User: What is the target, and where does the binder sit?

Advisor: The target is a tail assembly chaperone from Streptomyces. The binder, a nanobody, sits on a largely helical surface that mixes hydrophobic and polar side chains. All structures and outcomes here are model predictions, plausible but untested by experiment.

User: Here are the starting sequences.

Target: MASYSLDDIRAAAERKYGSTDIEVGGEAVRLLNPLRLPKARRDALLTLQEQMGKEDSDQAELLSEAIRTVAQSEKAAAKLLDEVDGDLAILAEIFGHYGESTQAGEASASQG

Nanobody: EVQLVESGGGLVQAGGSLRLSCVASGITSSMLAMAWYRQPPGNERDWVATIIKGNTFYADSVKGRFTVSRDNAKNTLYLQMNSLEPEDTATYYCWDIFLDIWGQGTLVTVSS

Predicted complex (target, then binder):
């Protein structure tokens, strides 16, 4: 029977459900995989979705707030967002890459 | 319960076109912040395109060839894929950014 260390198991989880790291000024800003987020932060994301539906919603501000919600810390988020400066195209790119790392149920790709 | 279902995949010749659909069931939102991803066989999931209300954004590899759109009345997201290349072969998934919900995918195979 194979024996696994907790460190090996943790490393495997980090590979499969790891964060999205964005380098800003030589520092990595980490956006956490949703599977790693507390329920309170997940609930905050739902509130942002509802606000996006409003006629006068500010798309860039809502996505910026989503970054604050998923970032490792408020300080890390602020560093990234200062460089982004409300650019919706950059925010879309960031979330594009973030979605690449949020796959649930690793394993084999399912064949439809 | 919220579920996303992709459809429209299939086998197509290089240079051809396909239109994928993503239908939300049980969702009360209008699918305002959605994205398409693809997972080539044996590879990681790659971002393809994003739509945020009326704004669209594309990965470099598909820009000019793919178009994402949404039909609010049908609560359906579309991906129009033109000038398909063998490298576009993948399982395509739709993703709701705020809900962090993925469909099961639809397979697109582009033959040379």
């Amino acid at each position: 029977m194979a024996s696994y260390s907790l460190d090996d198991i943790r490393a495997a989880a980090e590979r499969k459900y790891g964060s999205t790291d964005i380098e800003v000024g030589g520092e990595a800003v980490r956006l956490l995989n949703p599977l790693r987020l507390p329920k309170a932060r997940r609930d905050a994301l739902l509130t942002l979705q509802e606000q996006m539906g409003k006629e006068d919603s500010d798309q860039a501000e809502l996505l910026s707030e989503a970054i604050r919600t998923v970032a490792q810390s408020e300080k890390a988020a602020a560093k990234l967002l200062d460089e982004v400066d409300g650019d919706l195209a950059i925010l879309a790119e960031i979330f594009g890459h973030y979605g690449e790392s949020t796959q649930a149920g690793e394993a084999s790709a399912s064949q439809g | 319960e919220v579920q996303l279902v992709e459809s429209g995949g299939g086998l197509v010749q290089a240079g051809g076109s396909l239109r994928l659909s993503c239908v939300a069931s049980g969702i009360t939102s209008s699918m305002l912040a959605m994205a398409w991803y693809r997972q080539p066989p044996g590879n990681e999931r790659d971002w393809v395109a994003t739509i945020i209300k009326g704004n669209t954004f594309y990965a470099d590899s598909v820009k000019g060839r793919f178009t994402v759109s949404r039909d609010n009345a049908k609560n359906t997201l579309y991906l129009q894929m033109n000038s398909l290349e063998p490298e576009d072969t993948a399982t395509y998934y739709c993703w709701d950014i705020f809900l962090d919900i993925w469909g099961q995918g639809t397979l697109v195979t582009v033959s040379s």

Numbering is sequential along each chain, with no antibody scheme. Every mutation is in the nanobody, and each round is compared with the reference, the best design so far. What does phenylalanine 57 to methionine do?

Advisor: Phe57, in CDR2, rests on the target's Leu88, Ala89 and Ala92. Predicted affinity decreases sharply, and no reliable pose emerges. A flexible chain probably covers these small side chains less well than a flat ring.

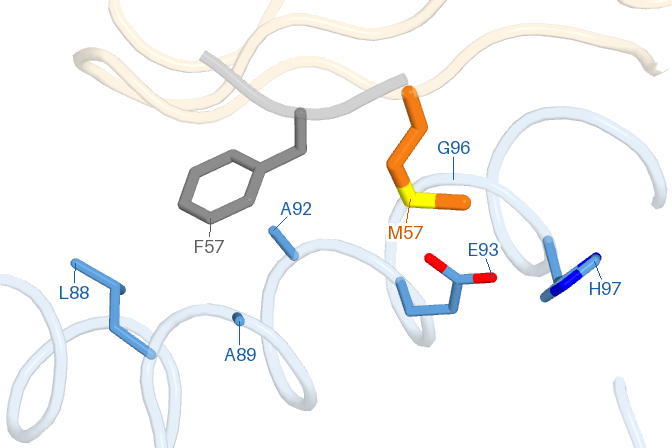
Phenylalanine 57 to methionine near target Leu88, Ala89 and Ala92, with the old side chain gray, the new orange and the target blue. These views use one predicted model apiece and draw its polar contacts as dashes; the discussion ignores those that don't recur across predictions.

User: What about isoleucine 52 to tyrosine, lysine 53 to threonine and leucine 99 to glutamine?

Advisor: Ile52 touches target Met52, Gln59 and Leu63, Lys53 hydrogen-bonds to target Ser57 and the Lys54 backbone, and Leu99 meets target Gln49. The trio brings a large decrease in predicted affinity. The placement becomes uncertain, and no single mutation can be blamed.

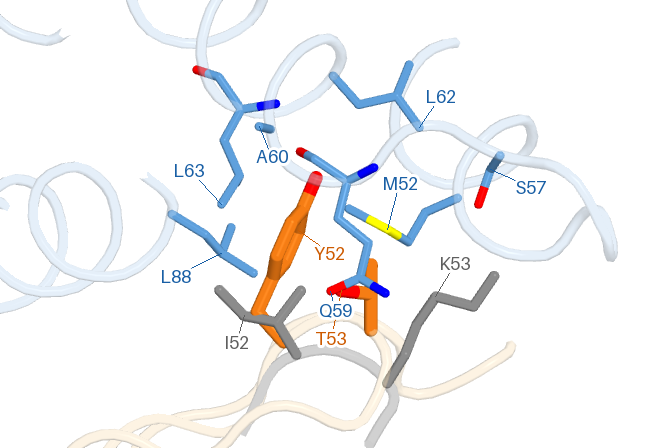
Isoleucine 52 to tyrosine and lysine 53 to threonine, overlaid on the earlier pose near target Met52, Ser57 and Gln59.

User: And serine 29 to arginine, asparagine 55 to proline and phenylalanine 98 to tyrosine?

Advisor: Ser29 and Asn55 hydrogen-bond to target Gln49 and Gln59, respectively, while Phe98 nestles among target Leu48, Gln49, Met52 and Leu63. Predicted affinity decreases steeply, with no dependable pose. Lost hydrogen bonds or a hydroxyl in greasy surroundings could be responsible.

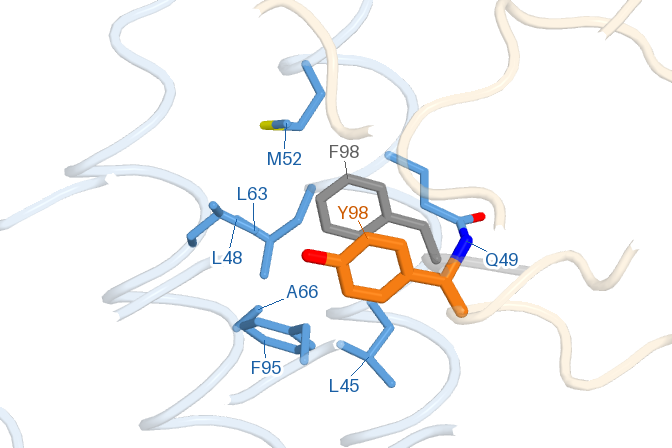
Phenylalanine 98 to tyrosine among target Leu48, Gln49, Met52 and Leu63.

User: How does asparagine 55 to aspartate fare?

Advisor: Besides bonding to target Gln59, Asn55 leans on target Leu88. Predicted affinity decreases greatly, and the model cannot settle on a pose. Aspartate keeps the shape but swaps a hydrogen-bond donor for a charge, which may be costly beside leucine.

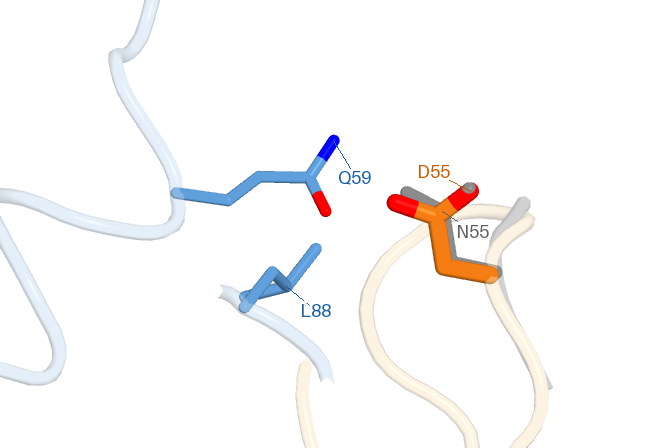
Asparagine 55 to aspartate, overlaid on the earlier pose near target Gln59 and Leu88.

User: What of leucine 32 to aspartate with glycine 54 to asparagine?

Advisor: Leu32, in CDR1, touches target Met52 and Gly53, while Gly54 has no consistent partner. Predicted affinity increases greatly, making this the reference. Asp32 keeps only Met52, and Asn54 finds no steady contact. Elsewhere, binder Arg45 gains a salt bridge to target Glu106, and binder Lys53 bonds to the target's Met52 backbone. The benefit may be indirect, and neither mutation can be credited alone.

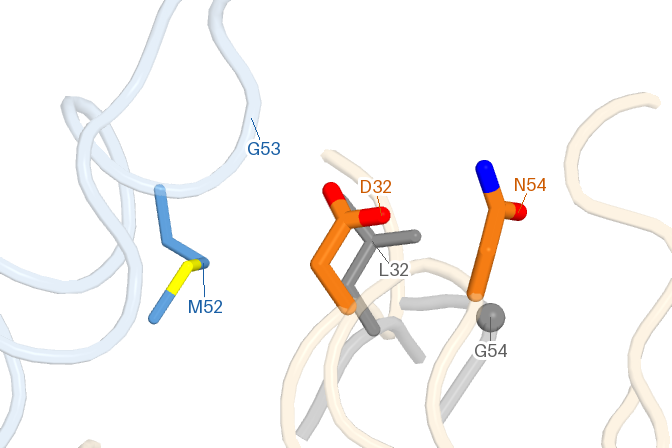
Leucine 32 to aspartate and glycine 54 to asparagine, with target Met52 and Gly53.

User: What does isoleucine 52 to phenylalanine do?

Advisor: Ile52 lies against target Met52, Gln59 and Leu63. There is a large decrease in predicted affinity, with no trustworthy pose. The ring may be hard to accommodate in this particular design.

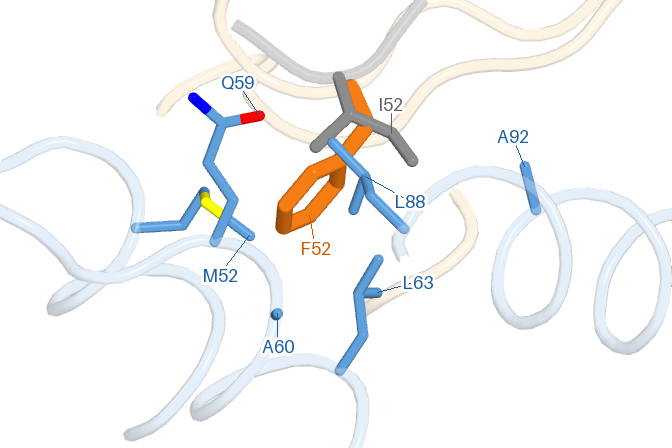
Isoleucine 52 to phenylalanine, overlaid on the earlier pose near target Met52, Gln59 and Leu63.

User: And serine 30 to asparagine?

Advisor: Ser30 only grazes target Gln49 and Gly53. Predicted affinity increases, so this becomes the reference. Asn30 hydrogen-bonds with Gln49 and rests on Gly53, while binder Phe98 reaches target Leu62. These gains seem to outweigh losing binder Arg45's salt bridge.

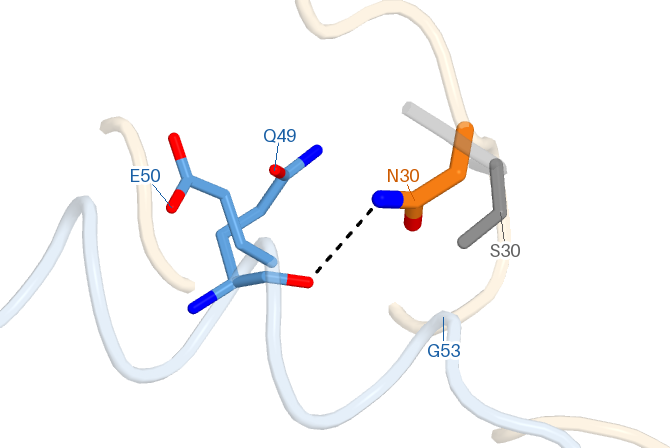
Serine 30 to asparagine beside target Gln49 and Gly53.

User: How about phenylalanine 57 to leucine?

Advisor: Phe57 covers target Leu88, Ala89 and Ala92. Predicted affinity decreases markedly, leaving the pose unresolved. Like methionine, leucine is hydrophobic, so the ring's shape probably matters.

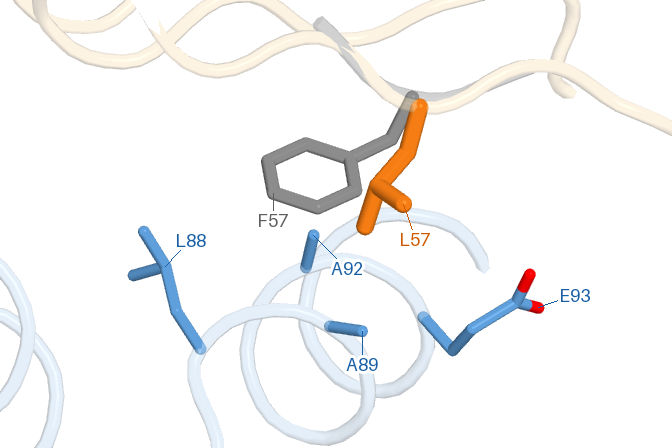
Phenylalanine 57 to leucine, overlaid on the earlier pose near target Leu88, Ala89 and Ala92.

User: What does isoleucine 52 to phenylalanine do on this reference?

Advisor: Ile52 still touches target Met52, Gln59 and Leu63. Again predicted affinity decreases sharply, without a reliable pose. Binder Asn30 apparently does not help the ring fit.

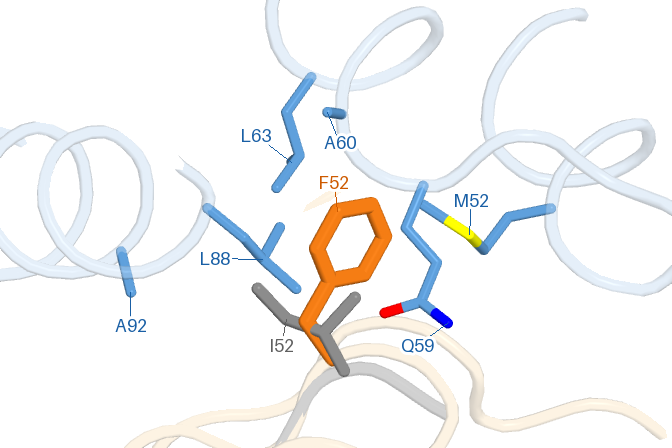
Isoleucine 52 to phenylalanine, overlaid on the earlier pose beside target Met52, Gln59 and Leu63.

User: And threonine 50 to tyrosine with aspartate 96 to threonine?

Advisor: Thr50 brushes target Ala92, and Asp96, in CDR3, hydrogen-bonds to target Gln49. The pair causes a large decrease in predicted affinity. Tyr50 contacts target Phe95 and Gly96 and bonds to their backbone, but Thr96 has no steady partner. Losing the Gln49 bond, or crowding by tyrosine, may outweigh the new contacts.

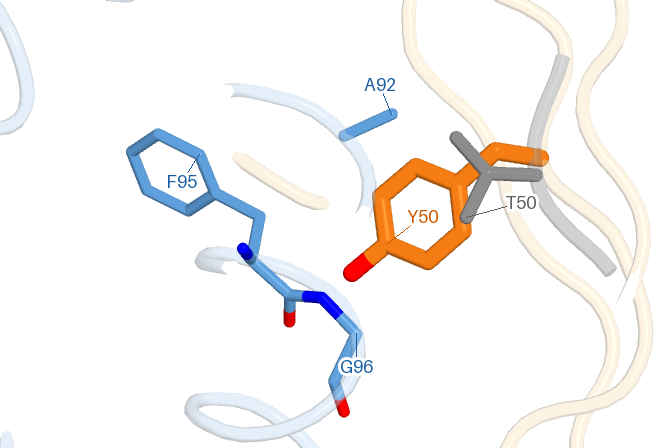
Threonine 50 to tyrosine near target Ala92, Phe95 and Gly96.

User: What about asparagine 30 to serine, isoleucine 52 to phenylalanine and aspartate 100 to leucine?

Advisor: Asn30 bonds to target Gln49, Ile52 touches target Met52, Gln59 and Leu63, and Asp100 meets target Pro34. Predicted affinity increases, and all three carry forward into the reference. Ser30 gives up its bonds, but Phe52 settles among target Leu63, Leu88, Leu91 and Ala92, and Leu100 touches target Pro34 and Leu45. Binder Leu99 gains a backbone bond to target Arg42.

Only Leu100 distinguishes this design from the first one with Phe52. Replacing a charge with a hydrophobic contact there probably supports a pose in which the ring fits.

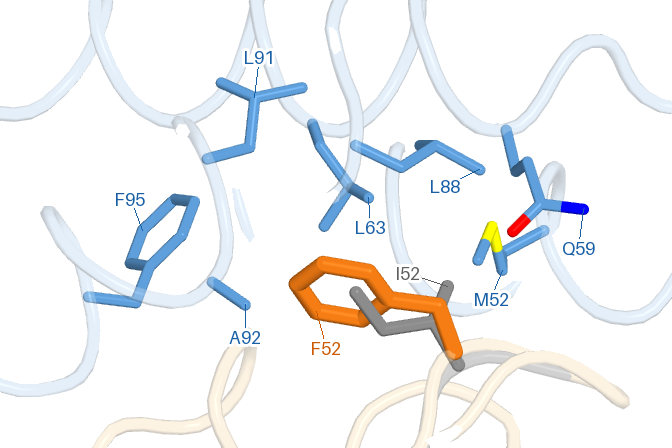
Isoleucine 52 to phenylalanine among target Leu63, Leu88, Leu91 and Ala92.

User: And asparagine 55 to glutamine with aspartate 96 to glutamine?

Advisor: Asn55 hydrogen-bonds to target Gln59, and Asp96 to target Gln49. Predicted affinity decreases. Both glutamines only skim those partners, suggesting that the longer chains misplace their polar ends.

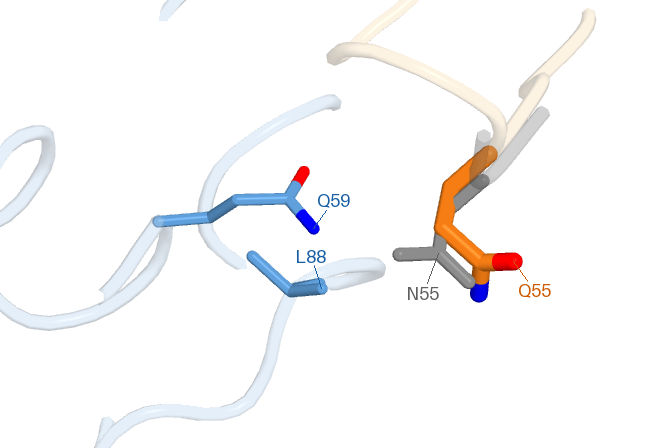
Asparagine 55 to glutamine near target Gln59 and Leu88.

User: What of aspartate 32 to asparagine, threonine 50 to valine and phenylalanine 52 to tryptophan?

Advisor: Asp32 touches target Met52, Thr50 meets target Ala92, and Phe52 sits among the target's leucines. Predicted affinity decreases substantially. Asn32 keeps its contact, Val50 nearly loses its own, and Trp52 adds target Phe95. Binder Lys53 and Asp96 each lose a hydrogen bond, so the larger ring may be displacing the loops, though it is not tested alone.

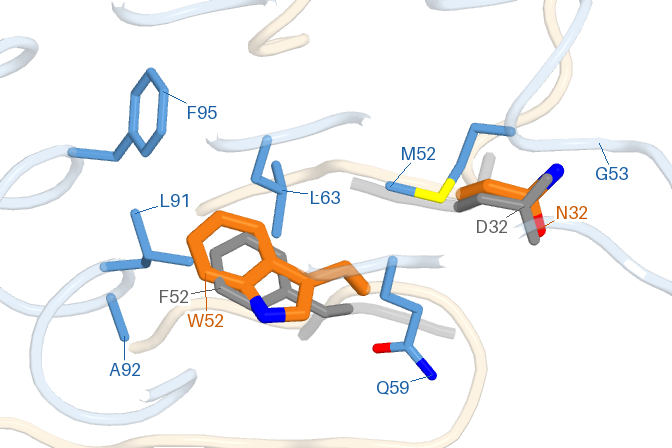
Phenylalanine 52 to tryptophan and aspartate 32 to asparagine, with target Met52, Leu63, Leu91 and Phe95.

User: How do phenylalanine 52 to glutamine and lysine 53 to histidine fare?

Advisor: Phe52 contacts target Leu63, Leu88, Leu91 and Ala92, while Lys53 bonds to target Ser57 and the Met52 and Lys54 backbone. Predicted affinity decreases steeply, and the pose is uncertain. Glutamine likely suits leucines poorly, and histidine lacks lysine's reach.

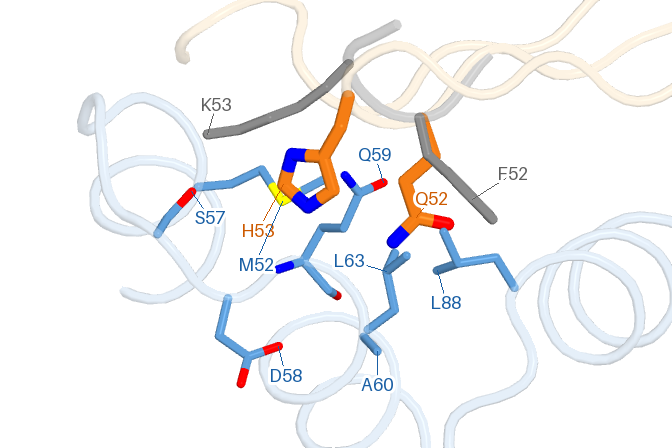
Phenylalanine 52 to glutamine and lysine 53 to histidine, overlaid on the earlier pose near target Met52, Ser57 and Leu63.

User: And phenylalanine 52 to proline, asparagine 55 to serine and leucine 100 to aspartate?

Advisor: Phe52 lies on the target's leucine patch, Asn55 bonds to target Gln59, and Leu100 touches target Pro34 and Leu45. A large decrease in predicted affinity follows, with no convincing pose. Each mutation plausibly removes a useful contact.

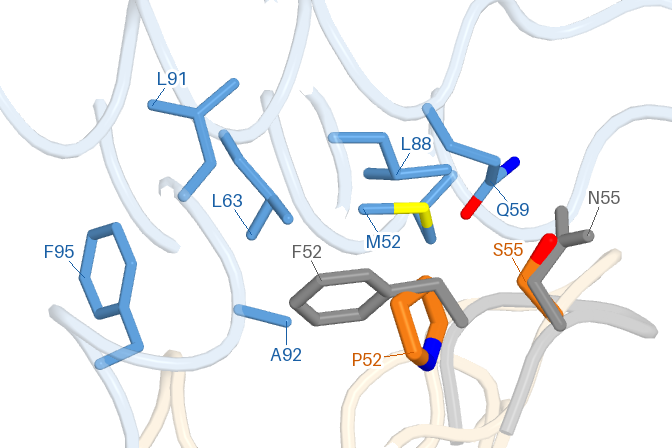
Phenylalanine 52 to proline and asparagine 55 to serine near target Gln59, Leu63 and Leu88.

User: What does alanine 33 to valine do?

Advisor: Ala33 just grazes target Leu63. Predicted affinity decreases. Val33 reaches target Met52, but binder Asp32, Thr50 and Phe52 each lose a contact, as though the added bulk pushes them away.

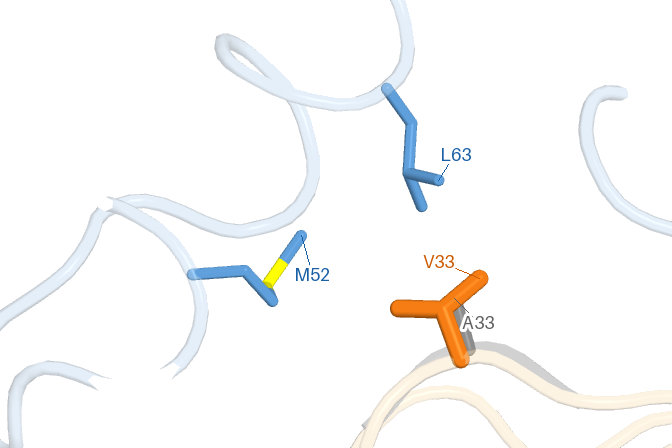
Alanine 33 to valine near target Met52 and Leu63.

User: And lysine 53 to arginine with leucine 100 to proline?

Advisor: Lys53 bonds to the target's Met52, Lys54 and Ser57, and Leu100 touches target Pro34 and Leu45. Together the mutations decrease predicted affinity. Arg53 keeps those bonds and adds contacts, but Pro100 loses Leu45, and the bonds to target Gln59 and Arg42 disappear. Proline may distort CDR3, although arginine could share the blame.

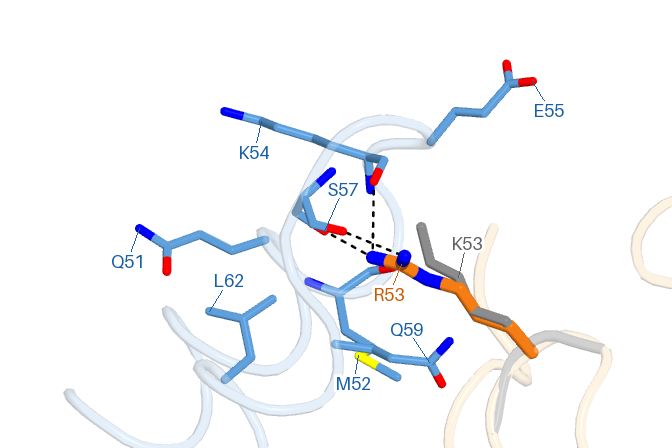
Lysine 53 to arginine near target Met52, Lys54, Ser57 and Gln59.

User: What about phenylalanine 52 to methionine, aspartate 96 to histidine and leucine 100 to tyrosine?

Advisor: Phe52 occupies the target's leucine patch, Asp96 bonds to target Gln49, and Leu100 meets target Pro34 and Leu45. Predicted affinity decreases greatly. His96 keeps the bond, but Met52 of the binder loses target Leu91 and Ala92, and Tyr100 trades target Leu45 for Leu35. Poorer packing at either spot could explain it.

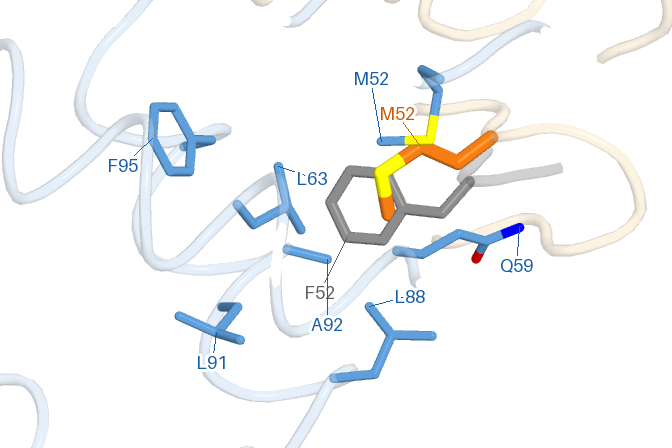
Phenylalanine 52 to methionine near target Leu63, Leu88, Leu91 and Ala92.

User: Which design is best overall?

Advisor: The one from round 11, with a confidently modelled interface and a large increase in predicted affinity over the start. It carries leucine 32 to aspartate, isoleucine 52 to phenylalanine, glycine 54 to asparagine and aspartate 100 to leucine.

Final sequence: EVQLVESGGGLVQAGGSLRLSCVASGITSSMDAMAWYRQPPGNERDWVATIFKNNTFYADSVKGRFTVSRDNAKNTLYLQMNSLEPEDTATYYCWDIFLLIWGQGTLVTVSS

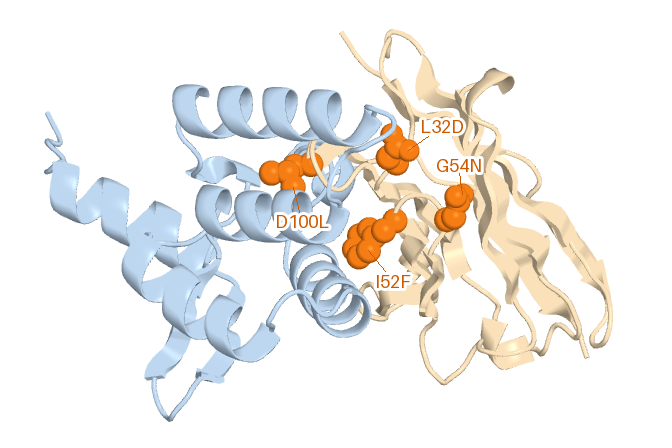
The final complex, with the target pale blue, the binder pale orange and side chains that differ from the start as orange spheres.

User: What does this target want from a binder?

Advisor: The predictions favor aromatic rings on its hydrophobic patches: binder Phe57 over target Leu88, Ala89 and Ala92, and binder Phe98 against target Leu48, Met52 and Leu63. Binder Phe52 suits the target's leucines when paired with Leu100, which contacts target Pro34 and Leu45. Framework Tyr37 and Trp47, never varied, cover the helix around target Gly96.

Around these, the favored design hydrogen-bonds through Ser29 and Asp96 to target Gln49, Asn55 to target Gln59, and Lys53 to the target's Ser57 loop. It also keeps Asp32 and Asn54, favored as a pair.

The predictions disfavor methionine or leucine at binder position 57, aspartate at 55, valine at 33, and Phe52 alongside Asp100. Combinations with bulkier or polar replacements for Phe52, or longer side chains at 55 and 96, also fare poorly. Extra contacts are not expected to help when they dislodge existing ones.